The target is a BrnT family toxin from Gammaproteobacteria. Its binding site spans strands, loops and helical segments, mixing nonpolar side chains with polar and acidic ones.

Target sequence: MPVLSLFGLIFEWHDDKFELVHKKRGITLDEVASVFFDSNSLEKEDFGAYSEQRTLIIGMSNQARLLVVVWTQRDETYRIITAFFPTKHQEREYAHARH

The binder is an antibody Fv, which starts as: VH: QVQLVQSGAEVKKPGASVKVSCKAFGYTFTYFLIHWVRQAPGQGLEWVGWIDPGDGDTRYAQKFQGRVTMTRDTSISTAYMELSRLRSDDTAVYYCARGPVVSPRLRQSWGQGTMVTVSS VL: DIQMTQSPSSVSASVGDRVTIACQASQYSIGLYNWYQQRPGKAPQLLIYKAKNLYSGVPSRFSGSGSGTDFTLTINSLQPEDFATYYCQQLTPESSTFGGGTKLEIK

Predicted structure:
Amino acid sequence: MPVLSLFGLIFEWHDDKFELVHKKRGITLDEVASVFFDSNSLEKEDFGAYSEQRTLIIGMSNQARLLVVVWTQRDETYRIITAFFPTKHQEREYAHARH
Amino acid sequence: QVQLVQSGAEVKKPGASVKVSCKAFGYTFTYFLIHWVRQAPGQGLEWVGWIDPGDGDTRYAQKFQGRVTMTRDTSISTAYMELSRLRSDDTAVYYCARGPVVSPRLRQSWGQGTMVTVSS
Amino acid sequence: DIQMTQSPSSVSASVGDRVTIACQASQYSIGLYNWYQQRPGKAPQLLIYKAKNLYSGVPSRFSGSGSGTDFTLTINSLQPEDFATYYCQQLTPESSTFGGGTKLEIK
Repeated sequence: MPVLSLFGLIFEWHDDKFELVHKKRGITLDEVASVFFDSNSLEKEDFGAYSEQRTLIIGMSNQARLLVVVWTQRDETYRIITAFFPTKHQEREYAHARH
Repeated sequence: QVQLVQSGAEVKKPGASVKVSCKAFGYTFTYFLIHWVRQAPGQGLEWVGWIDPGDGDTRYAQKFQGRVTMTRDTSISTAYMELSRLRSDDTAVYYCARGPVVSPRLRQSWGQGTMVTVSS
Repeated sequence: DIQMTQSPSSVSASVGDRVTIACQASQYSIGLYNWYQQRPGKAPQLLIYKAKNLYSGVPSRFSGSGSGTDFTLTINSLQPEDFATYYCQQLTPESSTFGGGTKLEIK
């Protein structure tokens, strides 16, 4: 998996997965990385029974829109699993946590 | 262990330049930003800028544009900050720091600081 | 560039007290909002990152809160080692700004 430094953070991803995310949803890795700079973001623990623990972050991107990013921490590297737009419920969760 | 070790104290005259070094240990130097922050005696913290050691990209606070140059030598894992046309109000402790931290496993480290005294 | 207005500039308190320190950004922007502790003659140390997350090894009596432009550091049950200067910071990919600092002194 490639390793990329964005904004002083180290990211890993699967190229085929992120080409699909970009093509299908118009979300770049740059925009994904920007979500980690939102101090108002919500982080939730893994929902599934996976081999490694996953974190879901709901946050505002550098394009002024909310994203949901699924990732896992590997030492000091962020492995990005996927990214997509929030449901209405997730938007409300984010708005509520701000207050 | 992440550790940043800075060069020793400097005494300079107005109009001179100073170059402070910051050597990194315990991590991959090219992976994380090095920030420079200064603190005048009895004063608060002031951000000077950052360098990305991976590609040499930099950002400087507007106050220092045109007087500061940040560089690095990846072969010895060392970052540098050079401040030119020194004035007495540049007297400060200059720190380097690794950052940012956005998750539990990321490690923050500050250098020990370098005192730069500018006096006639 | 934004300004970070920190208040109060100093506070006097006793061991066991609860202390709050406020920090306000001049405008809303997406960024990291961090808190640092600095003891005399020492480099700053990170306490809180992303407004509310406790940095590794920091005692649980420290907490951060806030959103938008208003952020607060709280120290519950003040200990002798907590008498220091505290700084808030906004950090974006492009720049950073610190608050003016709050000196916490023993009463």

Residues are numbered sequentially along each chain, not by an antibody scheme. All structures and outcomes here are computed, and none has been tested in the laboratory. Each mutant is made from, and compared with, the best design so far, called the baseline.

What does heavy-chain R98Y do? The arginine forms a salt bridge with target E76. Predicted affinity is lower, so the baseline stands. Tyrosine finds no steady contact, and heavy-chain R107 also loses its salt bridge and backbone hydrogen bond to E76. This wider loosening may explain the cost.

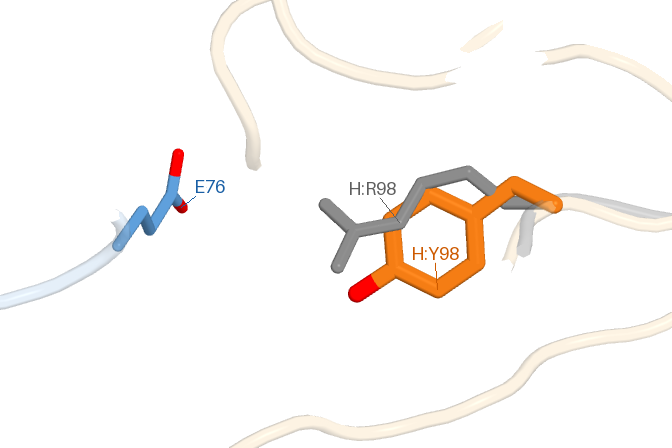
Heavy-chain R98Y, with the old side chain in gray, the new one in orange and target E76 in blue. Throughout, dashed lines are the polar contacts of just the one model drawn; a bond that most other predictions lack is treated as absent in the text.

How does heavy-chain Y31K fare? The tyrosine rests against target I10. Predicted binding is about the same, and tyrosine stays. Lysine also reaches I10, suggesting that this contact does not require a ring.

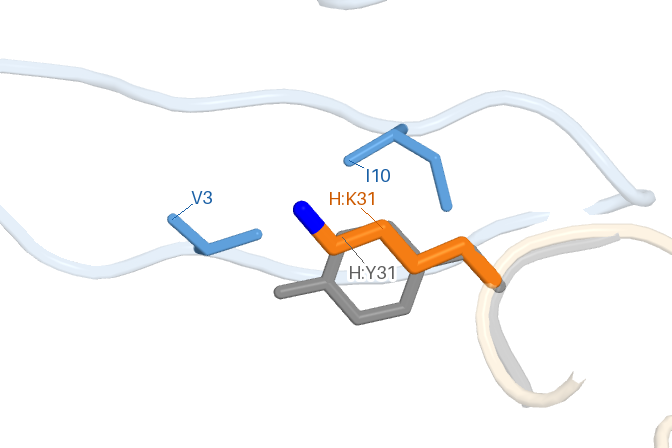
Heavy-chain Y31K with target V3 and I10.

What follows from heavy-chain R107K? The arginine meets target E76 through packing, a salt bridge and a backbone hydrogen bond. The replacement is computed to be neutral and is not kept. Only the backbone bond remains, so the side-chain contacts appear dispensable here.

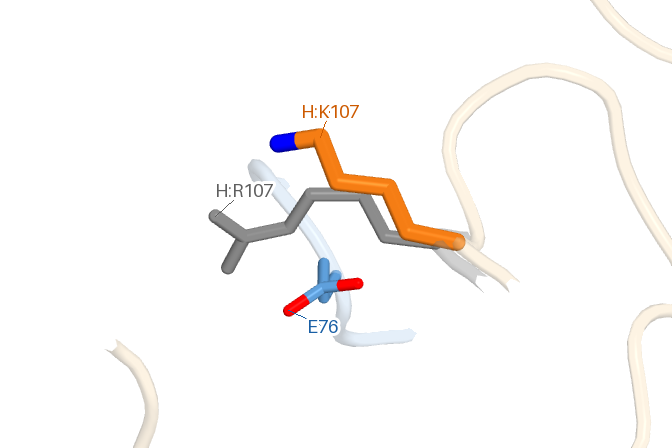
Heavy-chain R107K beside target E76.

What happens with heavy-chain Y31W/F32I/R98K? Y31 and F32 touch target I10, while F32 and R98 engage target E76. The mutant is predicted to bind worse and is dropped. W31 adds target T77, I32 loses I10, and K98 retains the salt bridge. Heavy-chain S103 also loses its hydrogen bond to target Y78. No single replacement can be blamed.

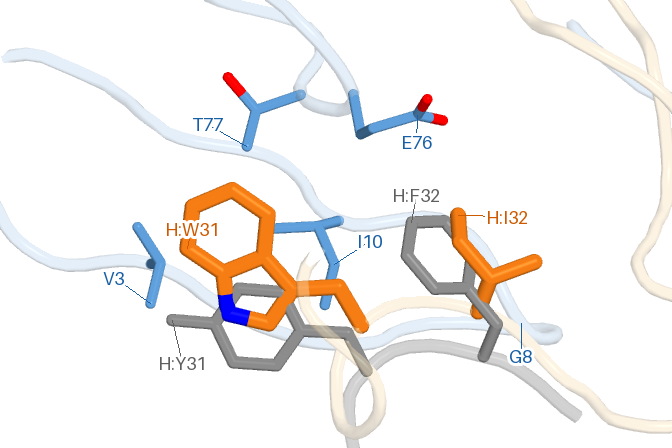
Heavy-chain Y31W/F32I with target I10, E76, T77 and nearby residues.

How does light-chain L32Y compare? The leucine lies against target F37, and their backbones share a hydrogen bond. Predicted affinity is far lower, so leucine stays. The mutant cannot be placed reliably on the target, leaving no contacts to interpret. The ring may simply be too bulky.

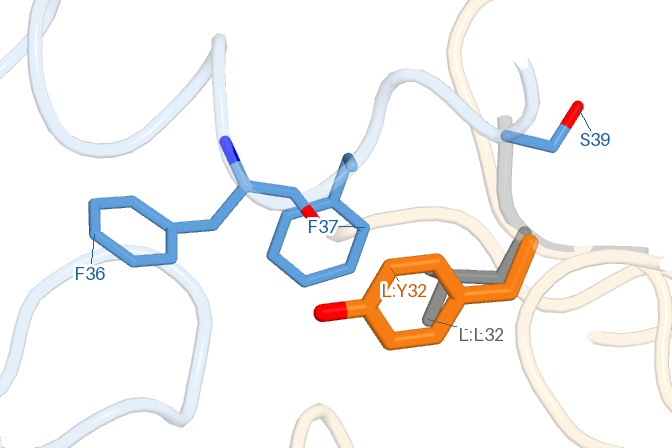
Light-chain L32Y with target F36, F37 and S39.

What is the effect of heavy-chain S103H? The serine hydrogen-bonds to target Q73 and Y78 and touches the latter's side of the site. The replacement is expected to hurt and is discarded. Histidine instead leans on target W71, which probably does not repay the lost hydrogen bonds.

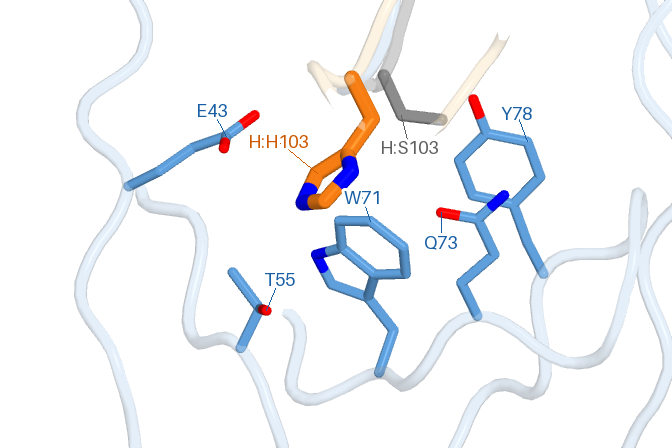
Heavy-chain S103H with target residues including W71, Q73 and Y78.

Where does heavy-chain L106S lead? The leucine sits against target E76 and Y78. The mutant is predicted to bind better and becomes the baseline. Serine hydrogen-bonds to Y78, and heavy-chain Y31 gains a backbone hydrogen bond to target S5. A small polar group may suit these polar neighbors better than leucine does.

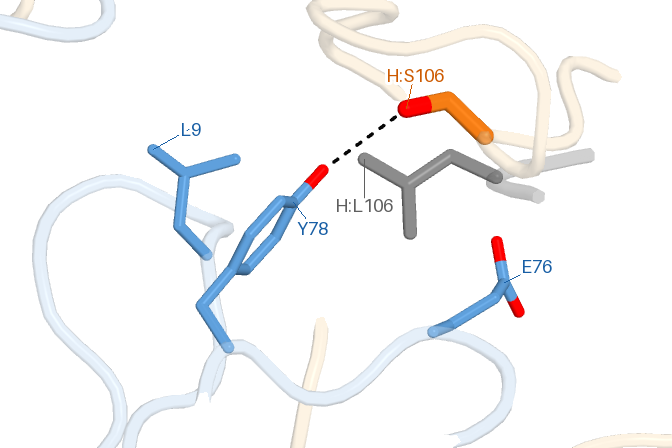
Heavy-chain L106S with target L9, E76 and Y78.

What about heavy-chain S106Q? The serine now holds a hydrogen bond to target Y78. This replacement is computed to be unfavorable, and serine is retained. Glutamine keeps that bond and adds packing against Y78, but the bond from heavy-chain Y31 to target S5 disappears. In this setting, the longer side chain may shift how the loops sit.

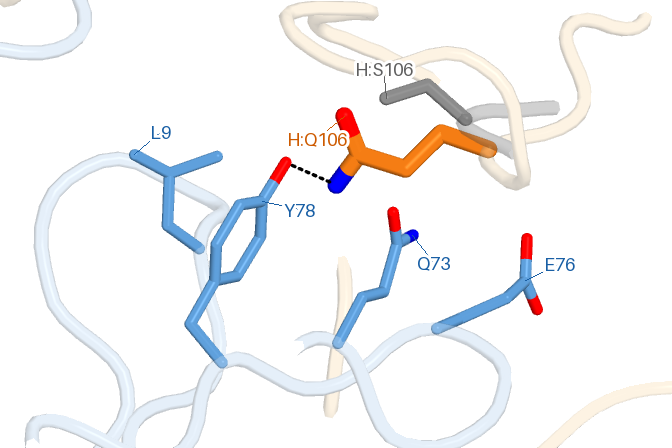
Heavy-chain S106Q with target L9, Q73, E76 and Y78.

What does light-chain L32Q change? The leucine has both packing and a backbone hydrogen bond with target F37. The mutant is predicted to bind far worse and is set aside. Glutamine keeps the bond but loses the packing, and light-chain G31 loses its own backbone bond to F37. A polar amide seems a poor partner for this aromatic ring.

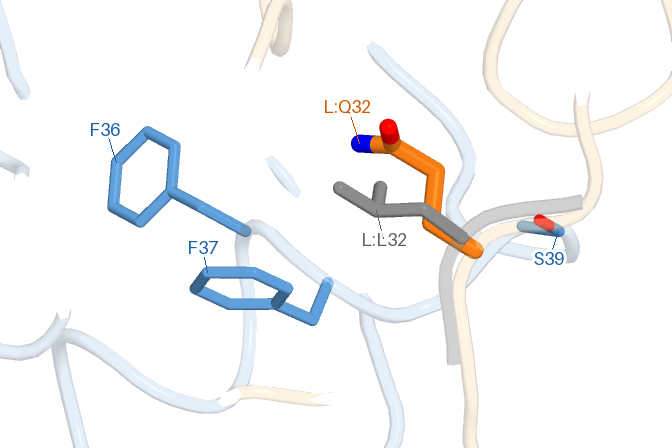
Light-chain L32Q with target F36, F37 and S39.

How does light-chain A51F turn out? The alanine only grazes target S39. Predicted affinity is higher, making this the new baseline. Phenylalanine covers target S39 and N40, and light-chain S67 gains backbone hydrogen bonds to target N40 and R98. The closer fit apparently outweighs the loss of salt bridges from heavy-chain R107 to target E76 and from light-chain K50 to target E43.

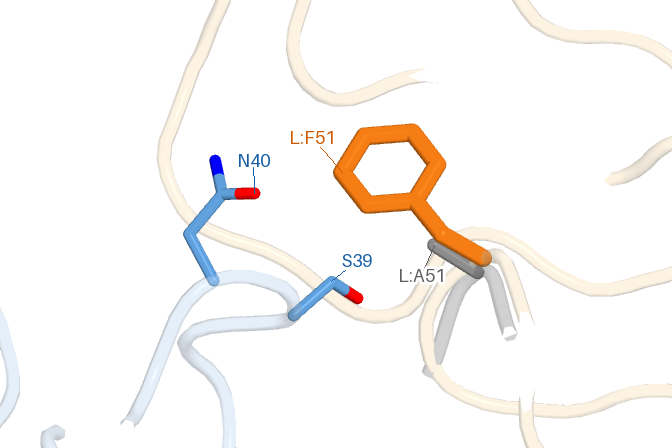
Light-chain A51F beside target S39 and N40.

What comes of heavy-chain R98H? The arginine still pairs with target E76. Predicted affinity is essentially unchanged, and the baseline holds. Histidine makes no lasting contact, so this salt bridge seems optional here. Unlike tyrosine, it spares the backbone bond from heavy-chain R107 to E76, which may explain the difference, although the baseline has also changed.

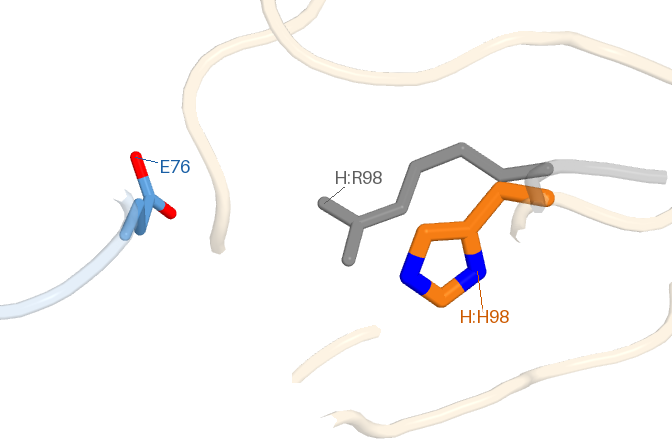
Heavy-chain R98H beside target E76.

How does light-chain L32T perform? In this baseline, the leucine simply packs against target F37. The mutant scores below the baseline and is not kept. Threonine touches F37 and makes a backbone bond with it, but light-chain F51 and S67 lose their hold on target N40. The shorter, more polar side chain may seat the light chain differently.

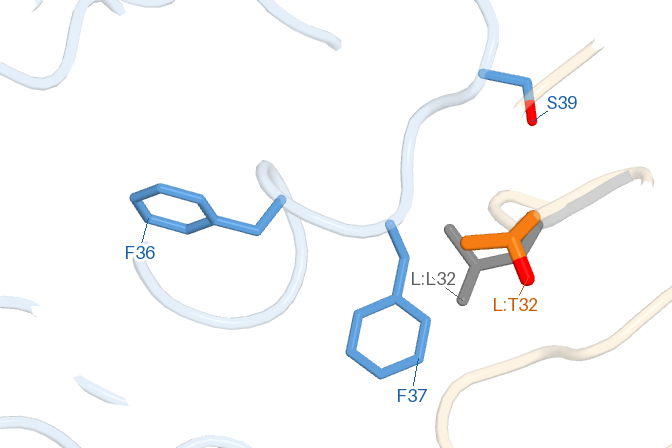
Light-chain L32T with target F36, F37 and S39.

What do heavy-chain L33Y/S106Q and light-chain I30L do together? L33 touches target F7 and G8, S106 now only brushes target Q73, E76 and Y78, and I30 meets target D38 and M60. The combination is computed to be favorable, and all three replacements enter the baseline. Y33 keeps the same partners, Q106 packs and hydrogen-bonds with Y78, and L30 lies against target S34, F37, D38 and N62. The salt bridges of heavy-chain R107 and light-chain K50 return. Credit cannot be divided, and since S106Q alone is unfavorable on an earlier baseline, it may be either helpful here or merely tolerated.

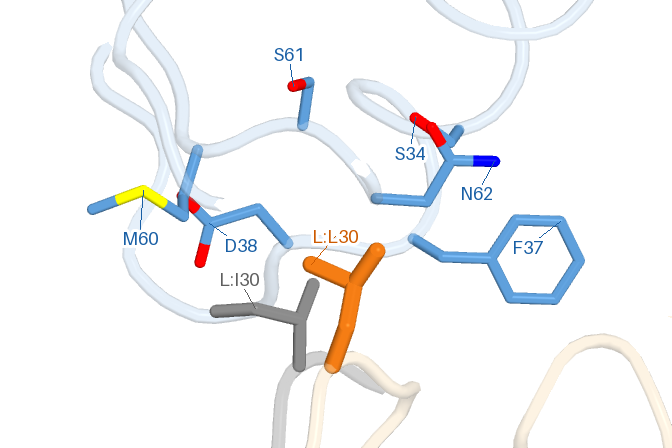
Light-chain I30L with target S34, F37, D38, M60, S61 and N62.

What results from light-chain L32R? The leucine's partner remains target F37. The replacement is expected to hurt greatly and is rejected. Arginine keeps the packing and hydrogen-bonds to the backbone of target F36 and F37. However, heavy-chain V102 trades target F36 and Y78 for F37, and heavy-chain S103 loses its bond to target Q73. A long, charged side chain probably disturbs this nonpolar patch.

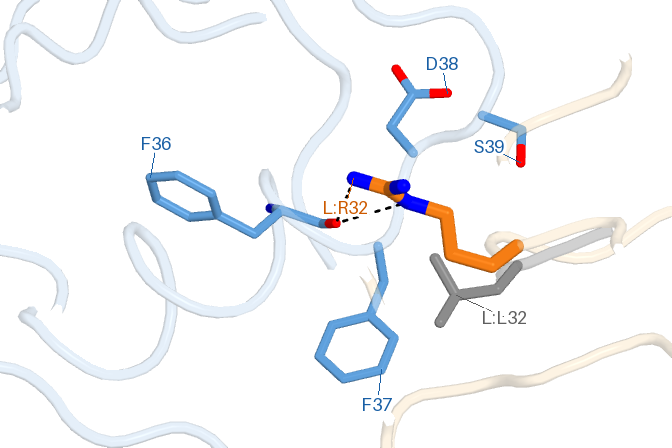
Light-chain L32R with target F36, F37, D38 and S39.

Where does light-chain L30V land? The leucine contacts target S34, F37, D38 and N62. The mutant scores level with the baseline, which is kept. Valine touches target D38 and M60, as the original isoleucine does, suggesting that either arrangement can serve.

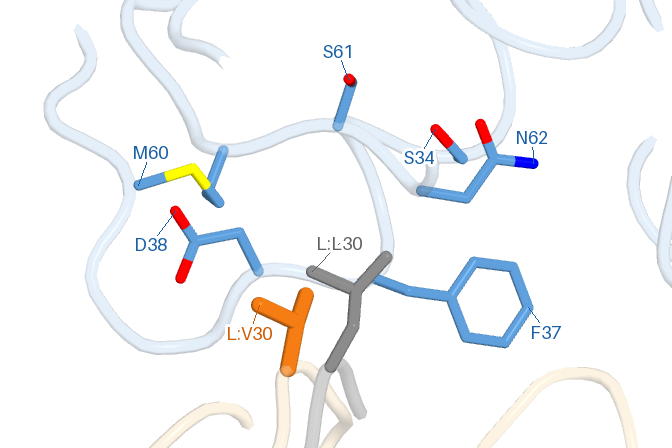
Light-chain L30V with target S34, F37, D38, M60, S61 and N62.

What does heavy-chain V102P bring? The valine nestles among target L9, F36 and Y78. Predicted binding hardly moves, and valine stays. Proline retains only L9, while heavy-chain F32 also reaches L9 and heavy-chain Q106 switches its hydrogen bond from Y78 to the backbone of target E76. Gains and losses may roughly cancel.

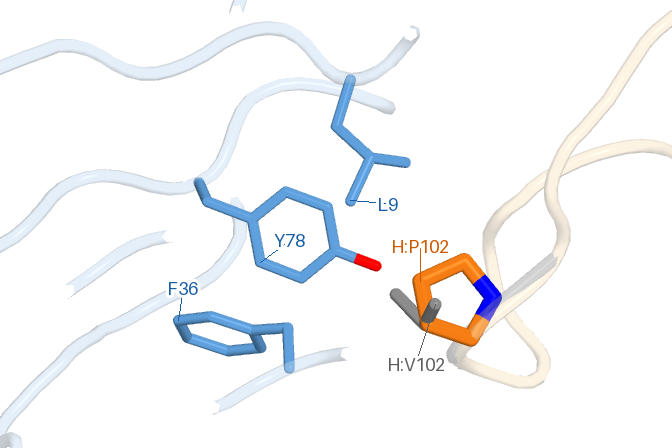
Heavy-chain V102P with target L9, F36 and Y78.

How do heavy-chain R105F and light-chain L30V/G31S fare together? R105 touches target Q73 and bonds to its backbone, L30 contacts target S34, F37, D38 and N62, and G31 makes backbone bonds with target F37 and S39. Predicted affinity is lower, and none is carried forward. F105 spreads over target W71, Q73, D75, E76 and Y78 without the hydrogen bond, V30 meets target F37, D38 and M60, and S31 preserves the backbone bonds. Heavy-chain S103 loses its bond to Q73, and light-chain K50 its salt bridge. Because L30V alone is neutral, the cost probably comes from R105F, G31S or the combination.

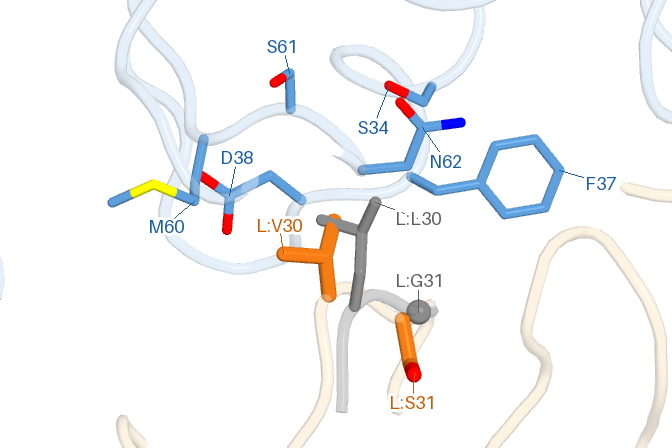
Light-chain L30V/G31S with target residues including F37, D38 and M60.

What is the result of light-chain P93F? The proline sits against target F7 and F37. The replacement is computed to be neutral and is not adopted. Phenylalanine keeps those partners and adds target S34 and N62, while light-chain L30 gives up S34. The contacts do not clearly explain why the extra packing brings no gain.

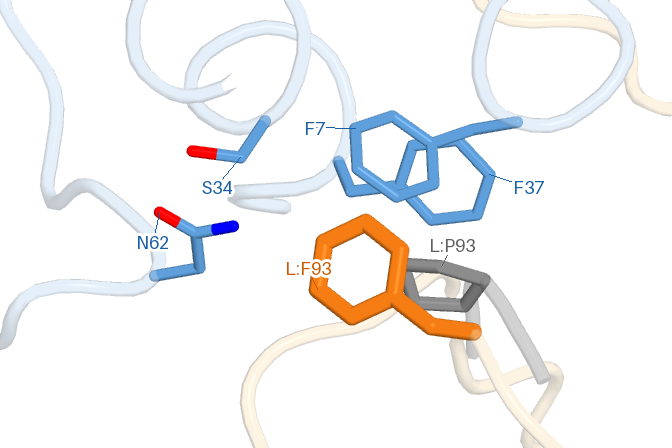
Light-chain P93F with target F7, S34, F37 and N62.

The best design overall carries heavy-chain L33Y/L106Q and light-chain I30L/A51F. It is predicted to bind far better than the starting antibody, and its interface is modelled with confidence.

Final sequence: VH: QVQLVQSGAEVKKPGASVKVSCKAFGYTFTYFYIHWVRQAPGQGLEWVGWIDPGDGDTRYAQKFQGRVTMTRDTSISTAYMELSRLRSDDTAVYYCARGPVVSPRQRQSWGQGTMVTVSS VL: DIQMTQSPSSVSASVGDRVTIACQASQYSLGLYNWYQQRPGKAPQLLIYKFKNLYSGVPSRFSGSGSGTDFTLTINSLQPEDFATYYCQQLTPESSTFGGGTKLEIK

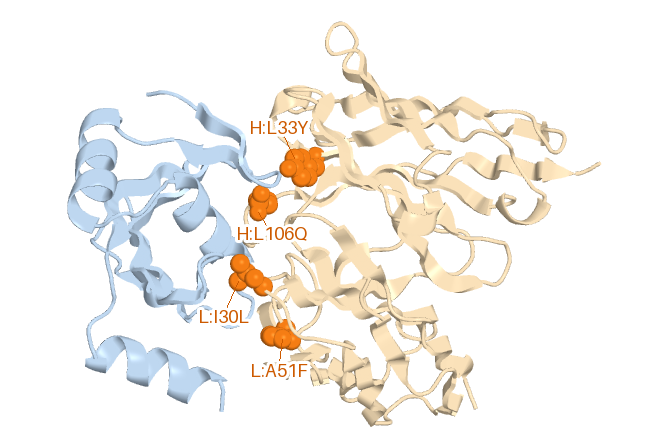
The whole final complex, with the target in pale blue, the binder in pale orange and the side chains that differ from the start as orange spheres.

The predictions most clearly favor leucine at light-chain position 32, against target F37, beside the backbone bonds that light-chain G31 makes with target F37 and S39. They also favor phenylalanine over alanine at light-chain position 51, covering target S39 and N40. In the heavy chain, they prefer serine at position 103, hydrogen-bonded to target Q73 and Y78. A polar partner for Y78 at heavy-chain position 106 can help, with serine favorable alone and glutamine advancing only in a combination.

There is more freedom elsewhere. Light-chain position 30 accepts leucine or valine and position 93 proline or phenylalanine, while heavy-chain position 31 accepts tyrosine or lysine and position 102 valine or proline. Individual salt bridges to target E76 appear expendable while the backbone bond from heavy-chain position 107 survives.

The predictions argue against aromatic, polar or charged replacements at light-chain position 32, histidine at heavy-chain position 103 and tyrosine at heavy-chain position 98. They favor added packing where a small side chain barely reaches the target, provided the fit around target F37 and the hydrogen bonds to target Q73 and Y78 are preserved.